The target is riboflavin synthase from unclassified Nitrososphaerota: MFTGIVEGTARVASVSAGAGDGRALRLTVELGRRAAGLRAGQSVALDGVCLTVTRRLAGGRCAFDVIGQTARLTSLGRVARGDRLNVERSMRAGARVEGHFVLGHVDGQGTVASAVRRGDETVLSIDVPARLARELPVRGSVAINGASMTVAARRGRRIRVHAIPHTLGLTNLGSLAAGDAVNVETDVLAKYALARSLPK

The starting binder is an antibody Fv: VH: EVQLLESGGGLVQPGGSLRLSCAASGITFSFHDLLYWVRQAPGKGLEWIGSIDLLFGGTTYYADSAKGRFTISRDNSKNTLYLQMNSLRAEDTAVYYCARQELLRSSDSTLWGQGTLVTVSS VL: DIQMTQSPSSLSASVGDRVTITCQASESLPGSYVAWYQQKPGKAPKLLIYRASRLESGVPSRFSGSGSGTDFTLTISSLQPEDFATYYCQQLYYGDDVWITFGGGTKVEIK

Folding the sequences together gives this model.
Amino acid sequence: MFTGIVEGTARVASVSAGAGDGRALRLTVELGRRAAGLRAGQSVALDGVCLTVTRRLAGGRCAFDVIGQTARLTSLGRVARGDRLNVERSMRAGARVEGHFVLGHVDGQGTVASAVRRGDETVLSIDVPARLARELPVRGSVAINGASMTVAARRGRRIRVHAIPHTLGLTNLGSLAAGDAVNVETDVLAKYALARSLPK
Amino acid sequence: EVQLLESGGGLVQPGGSLRLSCAASGITFSFHDLLYWVRQAPGKGLEWIGSIDLLFGGTTYYADSAKGRFTISRDNSKNTLYLQMNSLRAEDTAVYYCARQELLRSSDSTLWGQGTLVTVSS
Amino acid sequence: DIQMTQSPSSLSASVGDRVTITCQASESLPGSYVAWYQQKPGKAPKLLIYRASRLESGVPSRFSGSGSGTDFTLTISSLQPEDFATYYCQQLYYGDDVWITFGGGTKVEIK
Repeated sequence: MFTGIVEGTARVASVSAGAGDGRALRLTVELGRRAAGLRAGQSVALDGVCLTVTRRLAGGRCAFDVIGQTARLTSLGRVARGDRLNVERSMRAGARVEGHFVLGHVDGQGTVASAVRRGDETVLSIDVPARLARELPVRGSVAINGASMTVAARRGRRIRVHAIPHTLGLTNLGSLAAGDAVNVETDVLAKYALARSLPK
Repeated sequence: EVQLLESGGGLVQPGGSLRLSCAASGITFSFHDLLYWVRQAPGKGLEWIGSIDLLFGGTTYYADSAKGRFTISRDNSKNTLYLQMNSLRAEDTAVYYCARQELLRSSDSTLWGQGTLVTVSS
Repeated sequence: DIQMTQSPSSLSASVGDRVTITCQASESLPGSYVAWYQQKPGKAPKLLIYRASRLESGVPSRFSGSGSGTDFTLTISSLQPEDFATYYCQQLYYGDDVWITFGGGTKVEIK
């Protein structure tokens, strides 16, 4: 369980093919100080994808396996050495939820339609799958690459979010440009609300 | 230095079969690659035939025009992509290109071969 | 079938002209990649623009791409003698399925 309050970015140190037991690839990520106290079996969100630490390595690095469905559904199937990923460690019991509840279960990918600076903020317009747009009401929450954002506007399957300077400084959202893919997770509250309202 | 080279084209009779090869040199195909075949009939535009996604060791996808007649495969040890074409028809006459698109978050640049001509005629 | 409708099918222009070529997808698809290619007779297609607006390495800056959703544009700001060729747009859908569609092409000829 996560909050969508990204703690910073971490560099991908290596990417290799998985072992062939349903694992598509293996990532080594330089978590640095964020690796403190992490052990194998614990969860970390990388660009909003909940992954399990498989091995703690030297120099604040951690290894992760990415299974095939995750590699196809999310941008993690396309990461390369040197890419920077948003990082959030799993919530502690009793922790404050400053963003919203984020499971780390990416629902699909969106495409950045535009990234426009307005003063200190960046306005991101993102095209999402039509099936997800219904779960993205204006003033609702969405996780973009694991960062909790507010839906400022929606027109069809295009949403608009505003990235403030703090978010731009801590996340990879500041480097997004038109055509870039982003991981999208809709708010779990929206999912449950729609499930109750569907025709029986 | 870095190139894709198609081979195996030529003249074949209607109803016949032909196997095209696409060998990479100067690069090795990786699990990030989408490999695909595109054909161009004389005086016509580009037509996608099918793809193999190397993530998971290869899932294949086909255009409707190719389903049931064409099969895409690869040989990891030879760094080579194949197109098996069966039940060939006159409308399959074209230059056949292979392409490799490296699908990364920061790049999706595409490399093309020079093409090989397939002529289906009696 | 998803279609890429490219306009015009041909055009005549002079060196120095601004040339605009458009491509319209029949549906807007999430996760789609749009590219622009140049092809000269007897040659393989050459990538100019990827992800709708990104210039491929080694391609002159007079080429630019724009658009999103269903509408895409390739612009040549000042046409040069070596730019007389046929141009194709291409959409890649990469998701739960994979398919590629090309536009019909635009032949750019000397006026």

The heavy chain (H:) meets the target around Arg72 and Arg78, while the light chain (L:) reaches a patch around Thr111 and Pro129. Target residues carry no prefix, and numbering is sequential along each chain. None of these binders has been made or assayed; all structures and outcomes are computed.

## Round 1

Problem: Is my colleague right that H:p.Asp53Ser weakens binding?

Solution: Yes, predicted binding is weaker, so the starting design remains the parent sequence. The aspartate forms a salt bridge with Arg72, whereas neutral serine finds no lasting partner. H:Tyr61 also loses its hydrogen bond to Arg72.

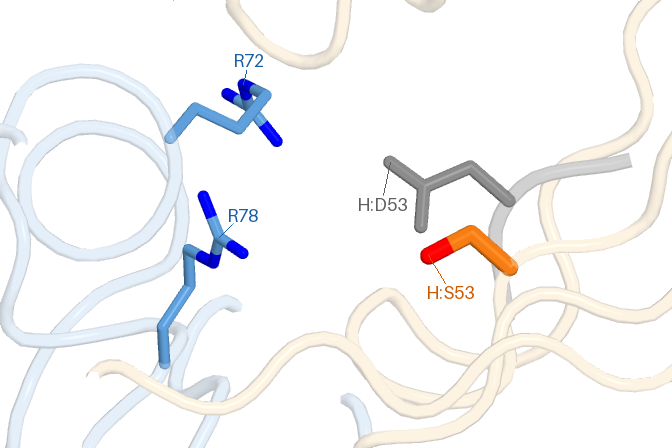
H:p.Asp53Ser near Arg72 and Arg78, with the old side chain gray, the new one orange and target residues blue. Here and below, any dashes link polar atoms that lie close in one sampled model; the description keeps to bonds found in a majority of the models.

## Round 2

Problem: Any binding benefit from H:p.Leu55Met?

Solution: No predicted benefit or harm, so leucine stays. Methionine trades packing on Ala24 and Ala71 for Gly77, suggesting that either hydrophobic side chain can serve.

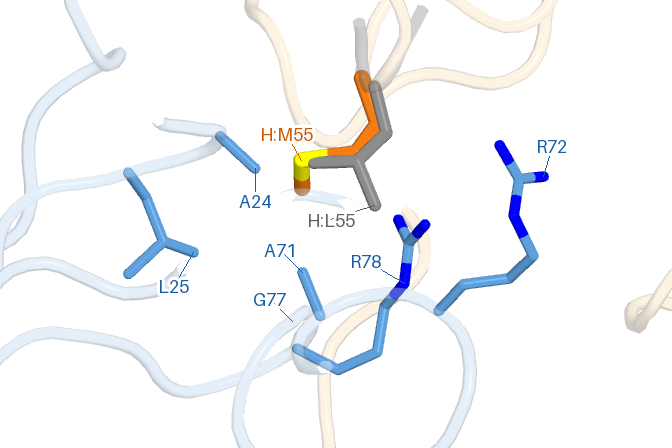
H:p.Leu55Met near Ala24, Ala71 and Gly77.

## Round 3

Problem: Does H:p.Leu104Glu give better affinity than the parent sequence?

Solution: No, far poorer predicted affinity. This CDR-H3 leucine rests against Ala80, where a charge may be unwelcome. The variant cannot be placed reliably on the target, so that explanation is tentative.

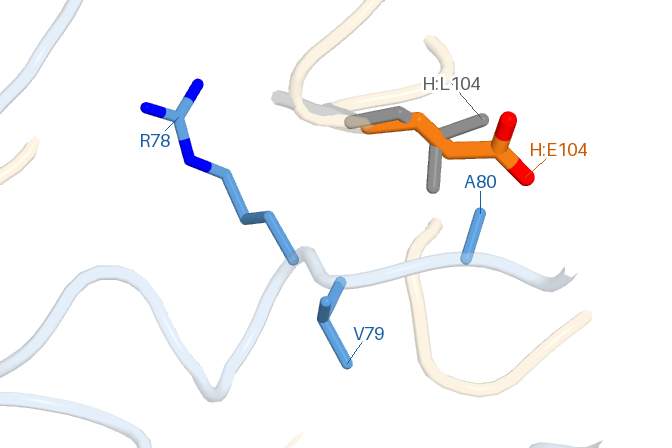
H:p.Leu104Glu near Arg78, Val79 and Ala80.

## Round 4

Problem: What does H:p.Phe56Leu do to the interaction?

Solution: It tightens the modelled interaction and joins the parent sequence. Leucine keeps the ring's contacts with Ala24 and Gly68 and adds Arg23, while H:Arg105 gains a hydrogen bond to the Arg84 backbone. A smaller hydrophobic group may fit more comfortably.

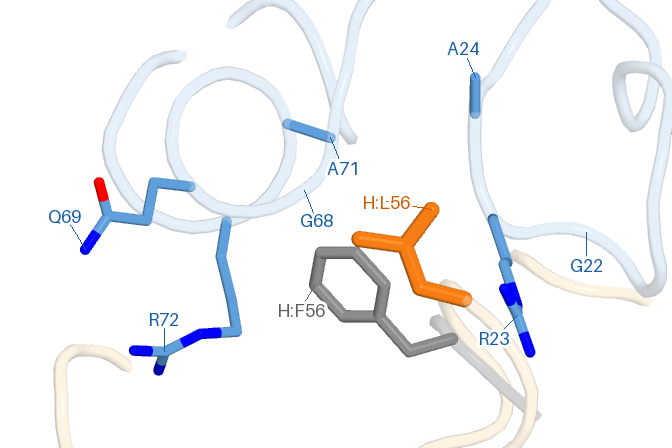
H:p.Phe56Leu near Arg23, Ala24 and Gly68.

## Round 5

Problem: Would ordering H:p.Leu56Tyr give us a better binder?

Solution: No, a worse one is predicted. Tyrosine hydrogen-bonds to the Gly68 and Arg72 backbones but gives up leucine's packing on Arg23 and Ala24. Like phenylalanine, it may be too bulky.

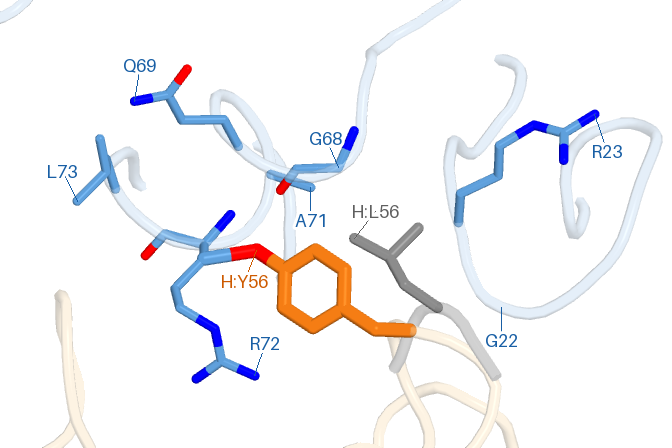
H:p.Leu56Tyr near Arg23, Gly68 and Arg72.

## Round 6

Problem: Hypothetically, would L:p.Gly31Pro make binding worse or better?

Solution: Better, by prediction, and the mutation is carried forward. Glycine's backbone hydrogen bond to Thr111 gives way to proline packing on Gln109, and neighboring L:Pro30 gains Asp127. Proline probably holds CDR-L1 in a useful shape.

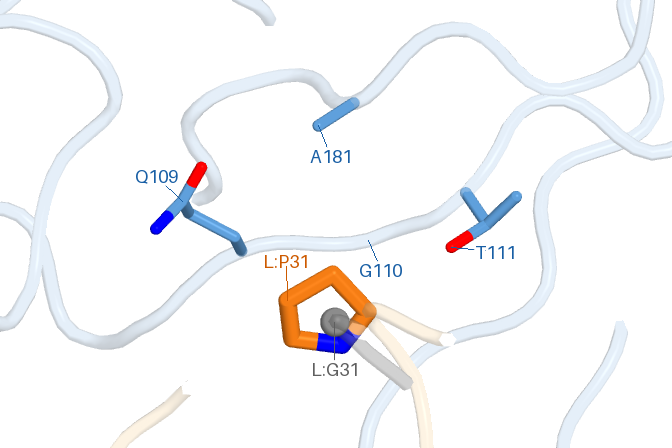
L:p.Gly31Pro near Gln109 and Thr111.

## Round 7

Problem: My colleague thinks H:p.Leu56Gly binds more poorly than the parent sequence. Do you agree?

Solution: Yes, predicted binding is far poorer. Leucine now touches Ala24, Gly68 and Arg72, and glycine keeps none of these. Light-chain packing also suffers. The position seems to need moderate hydrophobic bulk.

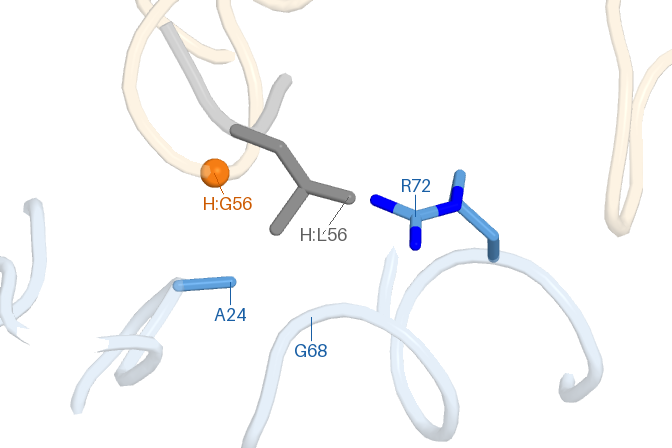
H:p.Leu56Gly near Ala24, Gly68 and Arg72.

## Round 8

Problem: Is anything gained from L:p.Pro30Thr?

Solution: Computed binding is about the same, so proline stays. Threonine preserves the packing on Gly110, Asp127, Val128 and Pro129, adding Thr111 and a hydrogen bond to Arg157. Extra contacts need not improve a design.

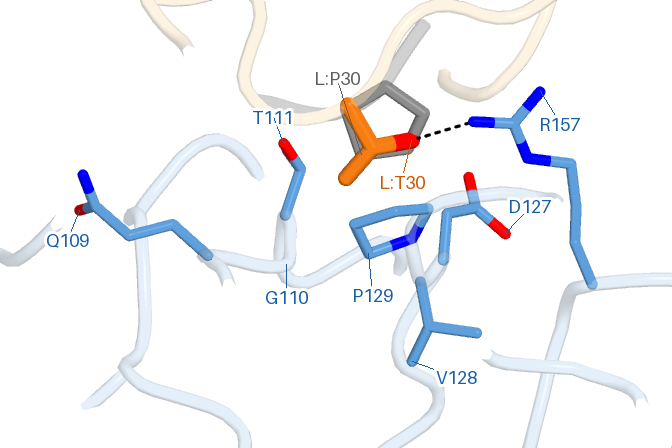
L:p.Pro30Thr near Thr111, Asp127, Pro129 and Arg157.

## Round 9

Problem: Does L:p.Tyr94Arg improve affinity?

Solution: No, predicted affinity falls sharply. Tyrosine only grazes Arg72 and Arg78, while arginine brings a positive charge close to Arg78, probably causing repulsion. CDR-L1 also loses contact with Gln109 and Val128.

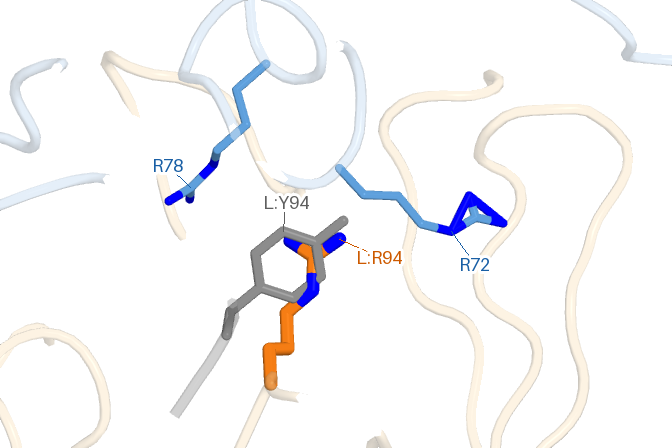
L:p.Tyr94Arg near Arg72 and Arg78.

## Round 10

Problem: Can you say what H:p.Leu103Arg does to the interaction?

Solution: It loosens the modelled interaction. Leucine lies against Arg78, and the mutation replaces that packing with a nearby like charge. Repulsion is again the likely cost.

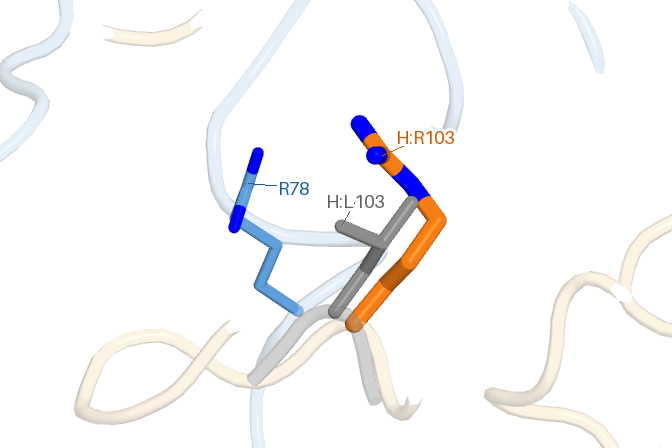
H:p.Leu103Arg near Arg78.

## Round 11

Problem: Would we get a better binder by ordering L:p.Val98Phe?

Solution: No, a far worse one is expected. Neither side chain touches the target consistently, so direct contacts do not explain this. CDR-L1 loses packing on Gln109, Asp127 and Val128, hinting that the ring shifts nearby loops.

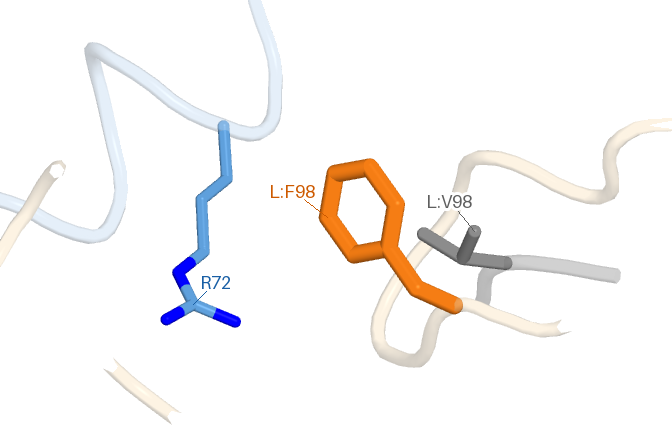
L:p.Val98Phe shown with Arg72.

## Round 12

Problem: Suppose we make L:p.Pro31Asn. Is binding worse or better?

Solution: Worse, in the model. Asparagine still packs on Gln109 and recovers glycine's backbone bond to Thr111, but L:Pro30 loses Asp127 and L:Ser68 its bond to Arg158. Proline's rigidity seems worth more than that backbone bond.

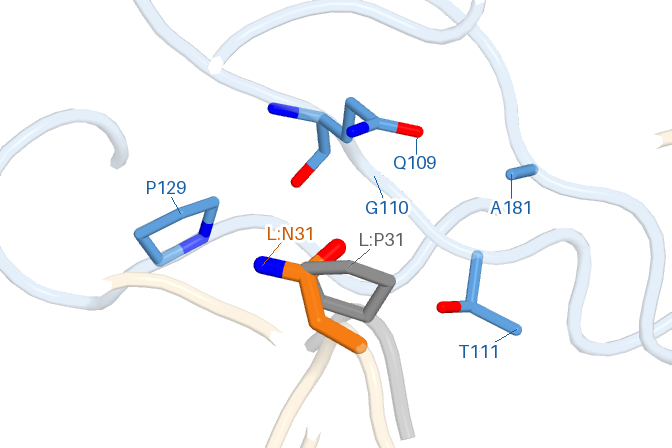
L:p.Pro31Asn near Gln109 and Thr111.

## Round 13

Problem: Is it true, as my colleague suspects, that H:p.Leu104Phe weakens binding?

Solution: Yes, the predicted loss is large. Leucine now only brushes Arg78 and Ala80, and the variant has no trustworthy bound arrangement to inspect. Since glutamate also fares badly, leucine may support the loop's shape.

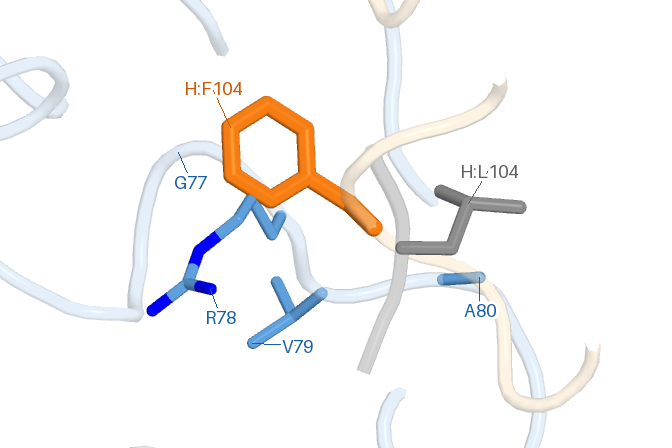
H:p.Leu104Phe overlaid on the parent's pose, near Arg78 and Ala80.

## Round 14

Problem: Any binding benefit from L:p.Ser32Lys?

Solution: None; it is a serious predicted liability. Serine's backbone hydrogen bond to Thr111 is replaced by lysine packing on Thr111, Gly179 and Ala181. The neighboring prolines lose Gln109, Asp127 and Val128, suggesting that the long side chain displaces the loop.

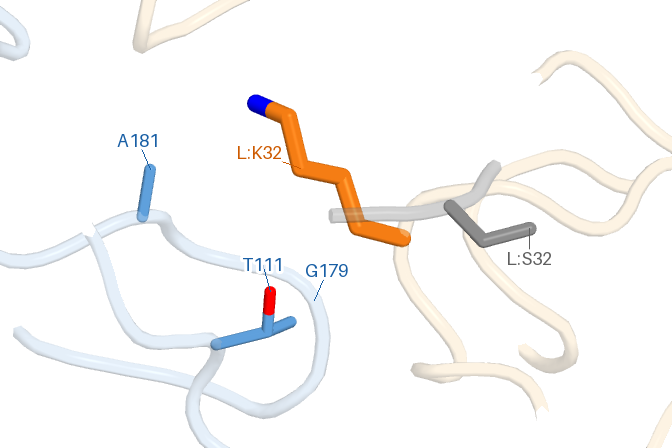
L:p.Ser32Lys near Thr111, Gly179 and Ala181, with the parent overlaid on the new pose.

## Round 15

Problem: Does H:p.His32Arg give better affinity than the parent sequence?

Solution: Yes, better predicted affinity, and the mutation is kept. Arginine retains histidine's hydrogen bond to the Val79 backbone and adds one to that of Gly77. It also packs on Arg78 and bonds to it through its own backbone. Elsewhere, H:Ser106 gains a bond to Asp83, though losses include the salt bridge from L:Arg51 to Asp180. Reaching backbone oxygens plausibly lets this positive charge sit beside Arg78.

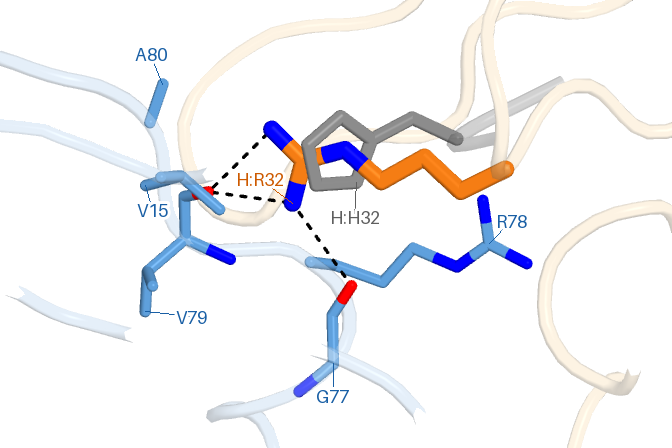
H:p.His32Arg near Gly77, Arg78 and Val79.

## Round 16

Problem: What happens to the interaction with H:p.Arg105Ile?

Solution: It is predicted to loosen, so arginine stays. Isoleucine keeps the backbone bond with Arg78 and packing on Val79, but loses the salt bridge to Asp47 and the bond to the Arg84 backbone. Nonpolar packing apparently cannot replace them.

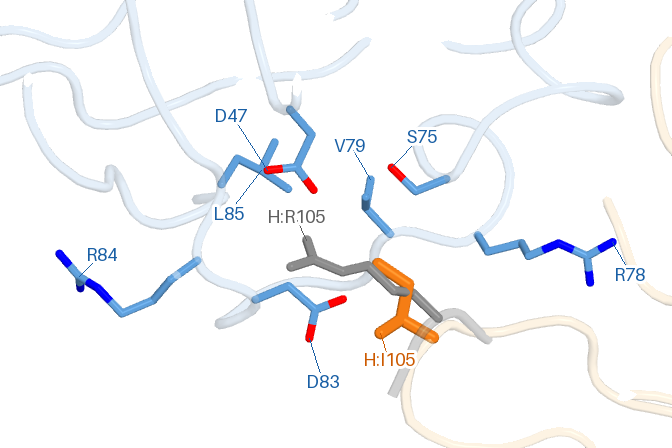
H:p.Arg105Ile near Asp47, Arg78, Val79 and Arg84.

## What the target wants

The best design carries H:p.Phe56Leu, L:p.Gly31Pro and H:p.His32Arg. It is predicted to bind far better than the start, with a confidently modelled interface.

Its sequence is: VH: EVQLLESGGGLVQPGGSLRLSCAASGITFSFRDLLYWVRQAPGKGLEWIGSIDLLLGGTTYYADSAKGRFTISRDNSKNTLYLQMNSLRAEDTAVYYCARQELLRSSDSTLWGQGTLVTVSS VL: DIQMTQSPSSLSASVGDRVTITCQASESLPPSYVAWYQQKPGKAPKLLIYRASRLESGVPSRFSGSGSGTDFTLTISSLQPEDFATYYCQQLYYGDDVWITFGGGTKVEIK

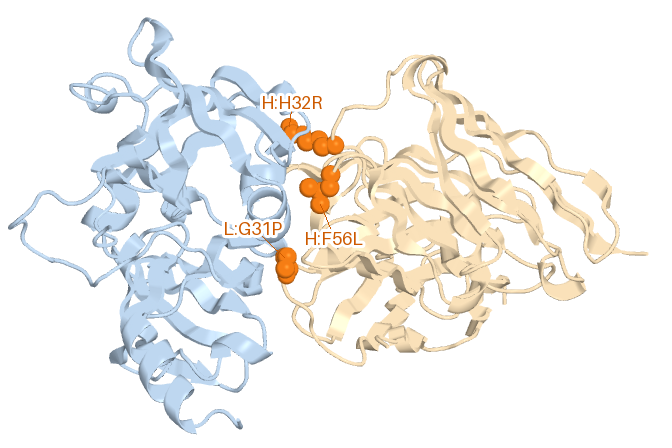
The final complex, with the target pale blue, the binder pale orange and the mutated side chains as orange spheres.

Around Arg78, the predictions favor an acid at H:Asp53, which now forms its salt bridge there, and uncharged neighbors at H:Leu103 and L:Tyr94. They favor arginine where it has specific partners: backbone oxygens for H:Arg32 and Asp47 for H:Arg105. Medium-sized hydrophobic side chains suit H:Leu55 and H:Leu56. In CDR-L1, they favor proline or threonine at L:30, rigid proline at L:31 and small serine at L:32.

They disfavor unpartnered positive charge near Arg78, an aromatic ring or glycine at H:56, and added bulk at L:Ser32 or L:Val98. They also favor leaving H:Leu104 alone, however lightly it touches the target.